# A nanobody against an archaeal addiction module protein

The target is an addiction module protein from an archaeon. Its site is a mostly helical surface with neighbouring loops.

Target sequence: MNKKIRVQDVFKSDLIPPNEINIMEMWLNSRVEKLEKLSDEKLKTLGERDKYSPDSKLAREILYRRNQK

Starting nanobody: DVQLVESGGGLVQAGGSLRLSCAASGFTFSDNQMYWGRQAPGKGREWVSGISASGRFTAYASSVKGRFTISRDNAKNTLYLQMNNLKPEDTALYYCVKLRNDNYPFYLLDDEYSYWGQGTQVTVSS

The predicted pose of the binder on its target:
């Protein structure tokens, strides 16, 4: 569990209706699962593409967590 | 061409069970999140359940959690919904749903950004 990316780590939680948070978490976990397969170089490229897109935010966060050793 | 073909609907008494299937083609099924949605007569569309590409993560609307189980078979390009303890309020046209671009989470119910099949009717009598 430690270092699991949560919806509130990517989006402000007060912007997500409470009844939609579980589907948002499933979506997020699916995206993280896909992106965590990428190399550090691909994550860096994706993270630099767009300041605001969810995939770019996730790529930066995954890369950050990988390098925390 | 994305094609989503639902089957398995029918008429069932309250407390009964049905298993829905969705045959998917025209995209790499195993790379995509998949969803079930529904629309009751005179009401708007609502999401029912979702499943990650690998099948590892699932989500359910509160009204169906504990009664419905989403699953997928990536070798057969097929999505399933096991529906148990059915209630009259579950009566709806049920749709297999794919986001056109699953990089953005907010568009599931907007058919400009999602593919919905033709639907399979589930009717639950009291």
């Amino acid at each position: 569990m430690n270092k699991k990316i949560r919806v509130q780590d990517v989006f402000k939680s007060d912007l997500i209706p409470p009844n939609e948070i579980n589907i948002m978490e499933m979506w997020l976990n699916s995206r993280v699962e896909k992106l965590e397969k990428l190399s550090d170089e691909k994550l860096k490229t994706l993270g630099e593409r767009d300041k605001y897109s969810p995939d770019s935010k996730l790529a930066r966060e995954i890369l950050y967590r990988r390098n925390q050793k | 061409d994305v094609q989503l073909v639902e089957s398995g609907g029918g008429l069932v008494q309250a407390g009964g069970s049905l298993r829905l299937s969705c045959a998917a083609s025209g995209f790499t099924f195993s790379d995509n999140q998949m969803y079930w949605g529904r629309q009751a007569p005179g009401k708007g569309r609502e999401w029912v359940s979702g499943i990650s590409a690998s099948g590892r993560f699932t989500a359910y609307a509160s009204s169906v959690k504990g009664r419905f189980t989403i699953s997928r078979d990536n070798a057969k390009n097929t999505l399933y919904l096991q529906m148990n303890n059915l209630k009259p309020e579950d009566t709806a046209l049920y749709y297999c749903v794919k986001l056109r671009n699953d990089n953005y989470p907010f568009y599931l119910l907007d058919d400009e950004y999602s593919y919905w099949g033709q639907g399979t009717q589930v009717t639950v009598s009291s």

All structures and outcomes here are computed, with no experimental confirmation. Numbering runs sequentially along each chain, without an antibody scheme.

Initially, binder loops CDR1 and CDR2 lie along the target helix bearing I23, M26 and S30, while CDR3 reaches target M24, W27, R31 and P54. Each variant is made from the best design so far, the parent. Residues belong to the binder unless marked as the target's.

## CDR2 and CDR3 along the helix

What happens to binding if we go with S52H and A53H?

Result: Predicted binding gets far weaker, so the parent stays. S52 rests against target S30, which A53 grazes. The variant cannot be placed reliably, perhaps because two rings crowd the helix.

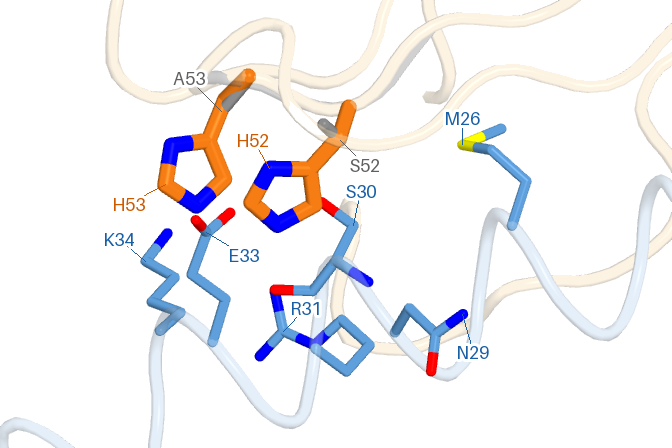
S52H and A53H overlaid on the parent's pose near target S30 and E33, with old side chains gray, new ones orange and target residues blue. Here and below, any dashes link polar atoms that lie close in one sampled model; the description keeps to bonds found in a majority of the models.

Does binding get worse or better with G50N and F106L?

Result: Far worse, by prediction. In the parent, which we keep, G50 skims target M26 and F106 lies against target M24. No dependable complex emerges, so crowding at 50 and loss of the ring at 106 both remain possible causes.

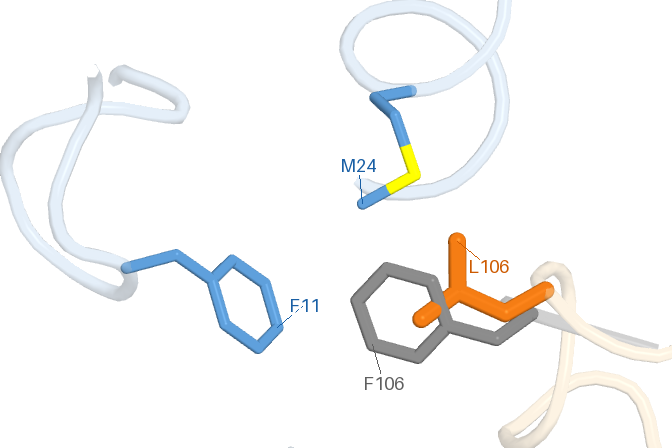
F106L overlaid on the parent's pose beside target F11 and M24.

Is binding better after N103Q and Y104P, or not?

Result: Not better; it is predicted to be about the same, and the parent stays. Position 103 trades a hydrogen bond with target R31 for a backbone one with target W27, which D102 loses. P104 keeps the tyrosine's contact with target P54 and adds target F11, M24 and W27. Gains and losses may cancel.

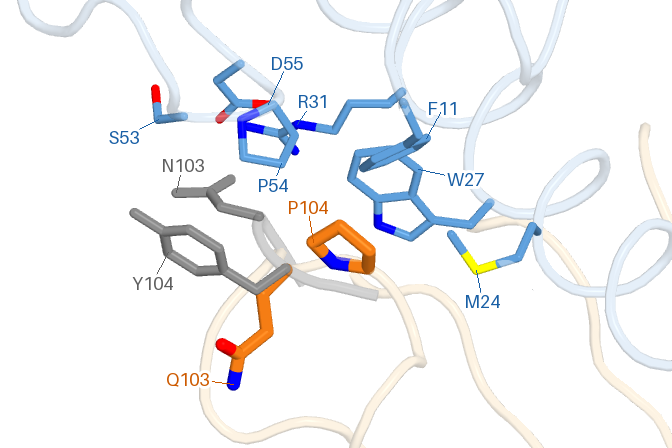
N103Q and Y104P with target M24, W27, R31 and P54.

What happens with S52K and S54N?

Result: Modelled binding weakens sharply, and neither is kept. The parent's serines touch target S30 and hydrogen-bond to target E33, whereas the variant has no trustworthy placement. Lysine may be too long here, though asparagine could also disturb the hydrogen bond.

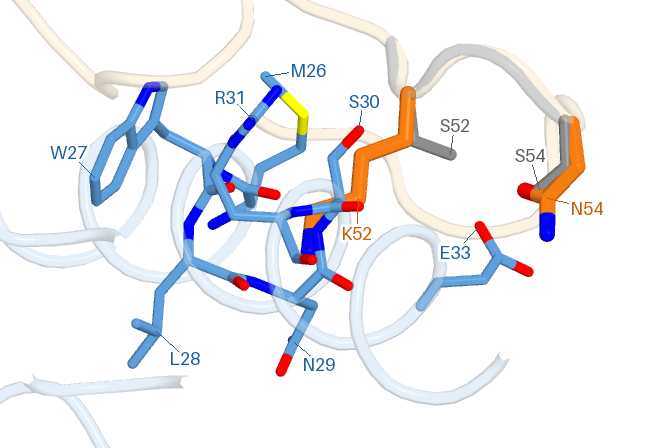
S52K and S54N overlaid on the parent's pose near target S30 and E33.

## Around target W27 and R31

Does the N103R and P105Y variant bind worse or better?

Result: Better, by prediction, and it becomes the parent. N103's hydrogen bond to target R31 gives way to arginine packing there and a salt bridge with target D55. Y105 retains proline's contacts with target M24 and W27 and hydrogen-bonds to target E20. Reaching either acidic residue could explain the gain.

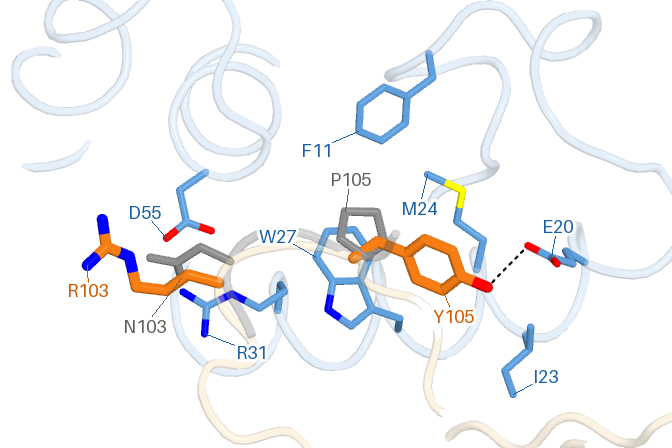
N103R and P105Y with target E20, W27, R31 and D55.

Is binding better after Q33E and Y105P?

Result: Better, yes, as computed, and both carry forward. Like glutamine, E33 lies against target W27 and S30, but it adds a hydrogen bond to that serine and a salt bridge to target R31. The restored proline gives up target E20 and touches target I23, while D102 shifts toward target S53, P54 and D55. Charge pairing plausibly helps, although Q33E is not tested alone.

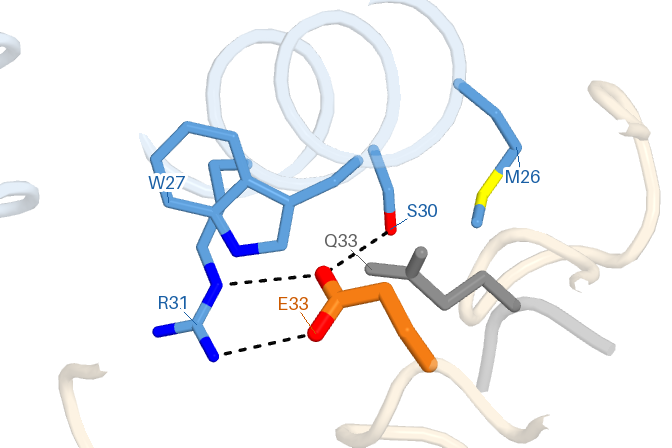
Q33E with target W27, S30 and R31.

What happens if we go with S52L and P105Y?

Result: Predicted binding falls steeply, so the parent stays. S52 meets target S30 and P105 meets target I23, M24 and W27, but their replacements' contacts are uncertain. Since an earlier parent accommodates Y105, leucine's bulk is the likelier problem.

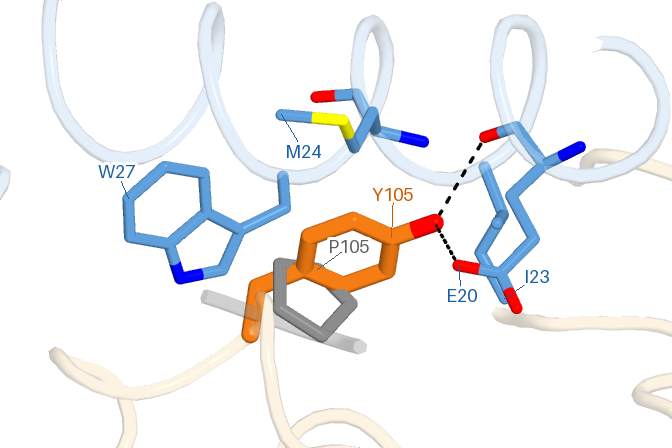
P105Y with target E20, I23, M24 and W27.

## The helix from target N22 to K34

Is binding worse or better with D31Y and N101H?

Result: Most likely neither, by prediction, and the parent stays. Position 31 keeps its backbone hydrogen bond to target K34, which may explain its tolerance. H101 loses a faint contact with target R31, while binder E33 and A53 gain contacts with target K34.

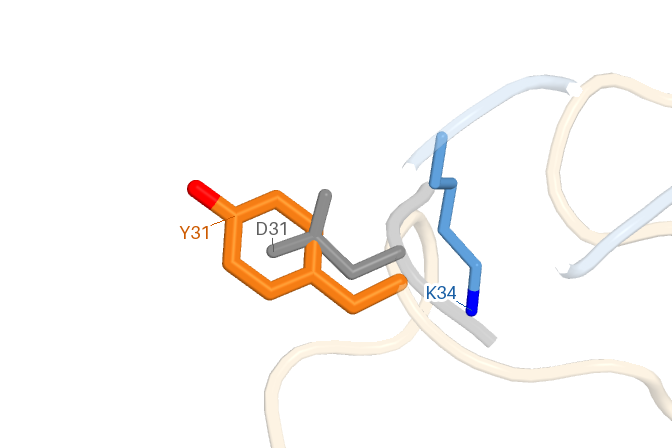
D31Y beside target K34.

Is binding better after A59H and L108V, or not?

Result: Not. It is computed to be far worse, and both are dropped. A59 nestles against target N22, I23 and M26. Histidine loses the isoleucine contact, and Y60 loses its backbone hydrogen bond to target N22. Although V108 packs more closely on target I23 than leucine does, the ring at 59 may wedge this end apart.

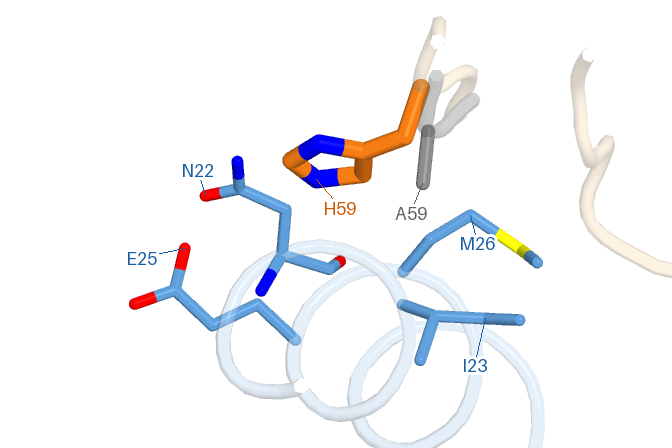
A59H with target N22, I23 and M26.

What happens with S52A, S54D, T58S and L108N?

Result: Expected binding gets much weaker, and the parent stays. Its S52 touches target S30, S54 hydrogen-bonds to target E33, and T58 and L108 brush target M26 and I23 respectively. The variant settles into no reliable arrangement. Repulsion between D54 and target E33 is plausible, but no substitution is isolated.

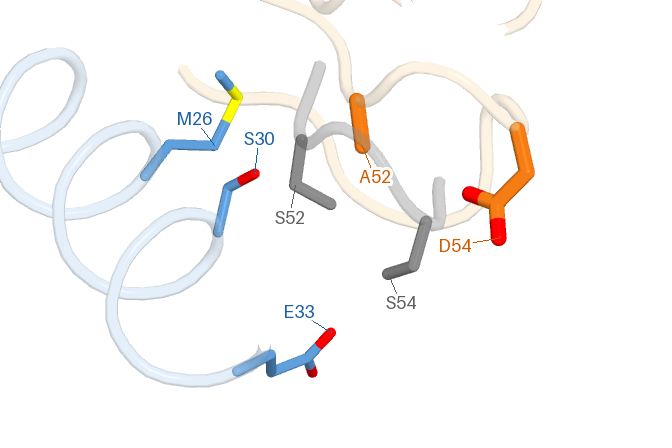
S52A and S54D with target M26, S30 and E33.

Does binding get worse or better with S52N and F57Y?

Result: Far worse, as modelled, so neither is kept. N52 still meets target S30, and Y57 adds that contact to phenylalanine's with target M26 and N29. However, hydrogen bonds from A53 to target S30 and from S54 to target E33 vanish, suggesting that modest extra bulk unseats CDR2.

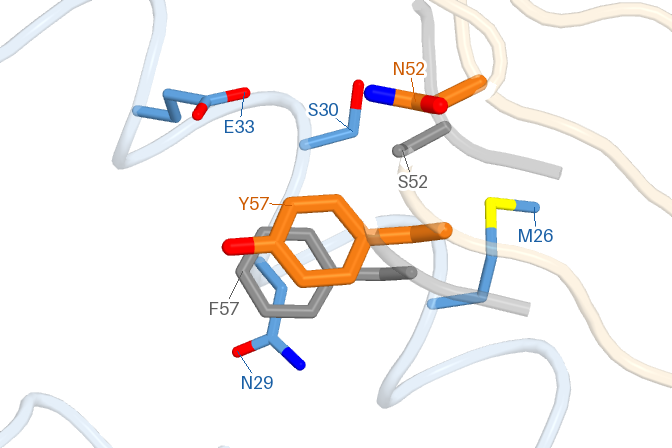
S52N and F57Y with target M26, N29, S30 and E33.

## The hydrophobic patch and the charged edges

Is binding better after R103Q and F106T?

Result: Not better; the prediction is roughly unchanged, and the parent stays. Q103 loses the backbone hydrogen bond to target W27. F106's packing against target I16 and M24 shrinks to glancing threonine contacts with target E20 and M24. The contacts do not explain why this costs so little.

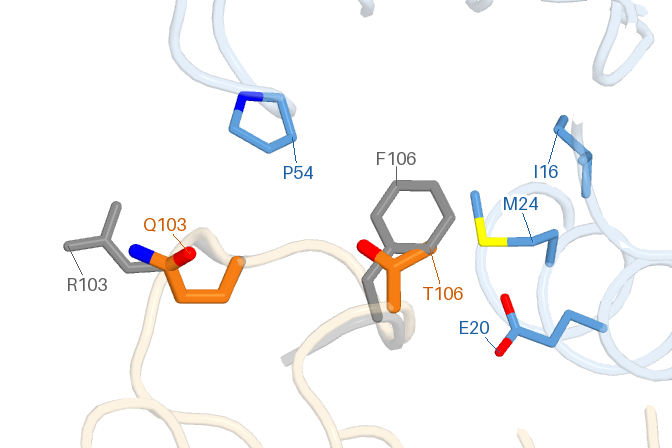
R103Q and F106T with target I16, E20, M24 and P54.

What happens with D31E, Y35W, S52A and Y104W?

Result: Nothing really; predicted binding holds level, and the parent stays. E31 swaps a backbone hydrogen bond for a salt bridge with target K34, and W35 adds target W27. W104 extends tyrosine's reach to target V10, Y52, S53 and K57, while P105 loses target I23. A52 preserves contact with target S30, so alanine can fit, at least in this combination.

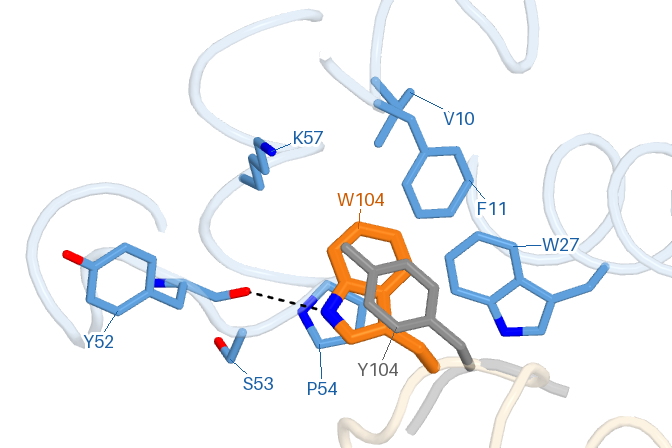
Y104W with target V10, F11, W27, Y52, P54 and K57.

Does the A53G and F57R variant bind worse or better?

Result: Worse, by prediction, and it is dropped. G53 keeps the backbone hydrogen bond to target S30. R57 still lies on target M26 and N29 but brings positive charge near target K4. Repulsion, or a loop loosened by glycine, could be responsible.

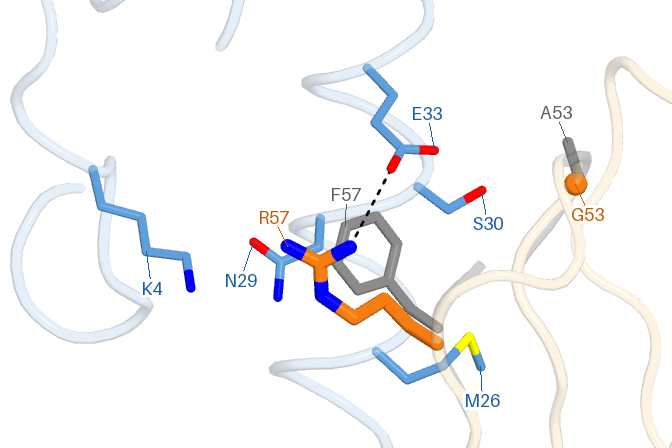
A53G and F57R with target K4, M26, N29 and S30.

Is binding better after N101G, Y104P, F106R and E112K?

Result: Better, yes, as computed, making this the parent. Position 101 still grazes target R31, and 112 still has no steady partner. P104 covers target M24 and W27, giving up tyrosine's target F11 and P54. R106 only brushes target I16, E20 and M24. These contacts do not explain the gain; loop shape or added positive charge may contribute.

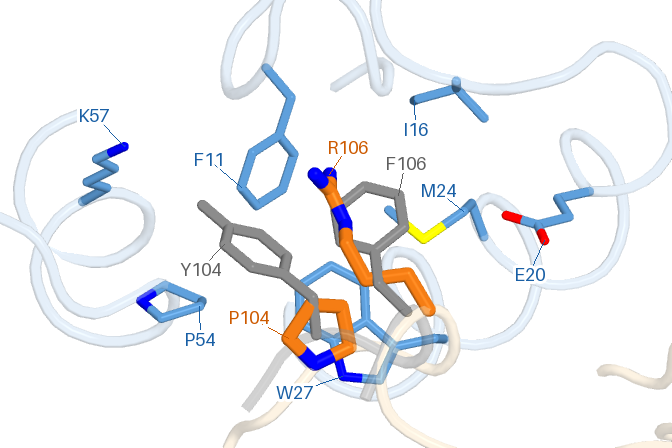
Y104P and F106R with target F11, I16, E20, M24 and W27.

What happens if we go with P104W and P105V?

Result: Predicted binding is roughly unchanged, and the parent stays. W104 leaves target M24, reaches target V10, F11 and P54, and hydrogen-bonds to the backbone of target Y52. V105 keeps proline's partners. D102 gains a salt bridge to target R31, while R103 loses its backbone hydrogen bond to target W27. Again, broader contact brings no clear benefit.

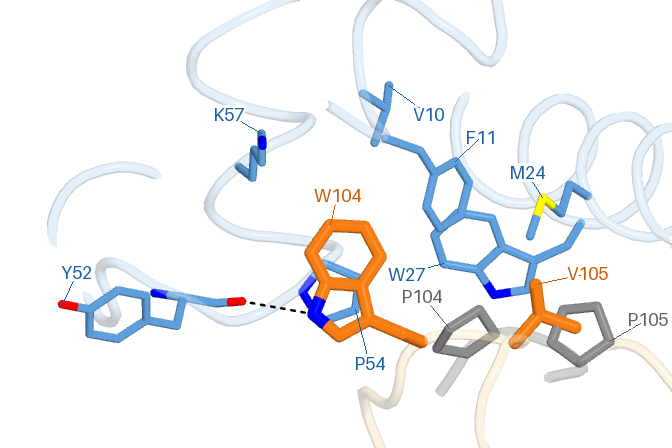
P104W and P105V with target V10, F11, M24, W27 and Y52.

## The whole interface

The best design carries Q33E, N101G, N103R, Y104P, F106R and E112K, and is predicted to bind far better than the start.

Final sequence: DVQLVESGGGLVQAGGSLRLSCAASGFTFSDNEMYWGRQAPGKGREWVSGISASGRFTAYASSVKGRFTISRDNAKNTLYLQMNNLKPEDTALYYCVKLRGDRPPRYLLDDKYSYWGQGTQVTVSS

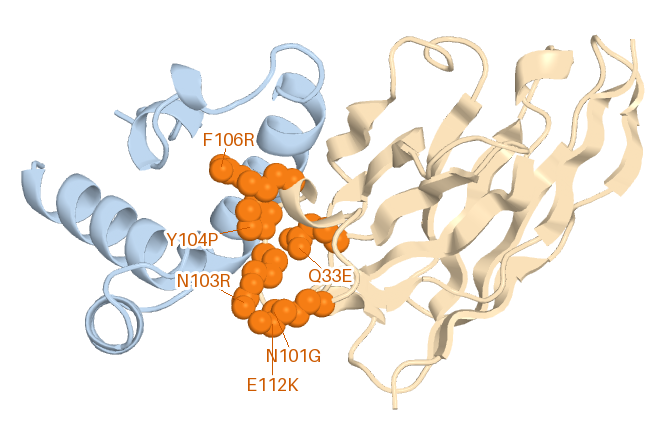
The final complex, with the target pale blue, the binder pale orange and side chains that differ from the start as orange spheres.

The predictions favor nonpolar cover for target I23, M24, M26 and W27, supplied by aromatic Y35, W47 and F57, small A59, and prolines at 104 and 105. They also favor designs with glutamate at 33, paired with target R31 and K34. CDR2 appears to need a small residue at 52 and a neutral hydrogen-bond donor, serine, at 54, which joins R56 in engaging target E33. Backbone hydrogen bonds involving D31, A53, Y60 and R103 run along the helix, while D102 reaches target D55.

Positions 103 to 106 accept varied side chains, without a clear reward for extra bulk. As far as combined substitutions can show, the predictions favor avoiding larger residues at 52 and 59, an acid at 54 and positive charge at 57.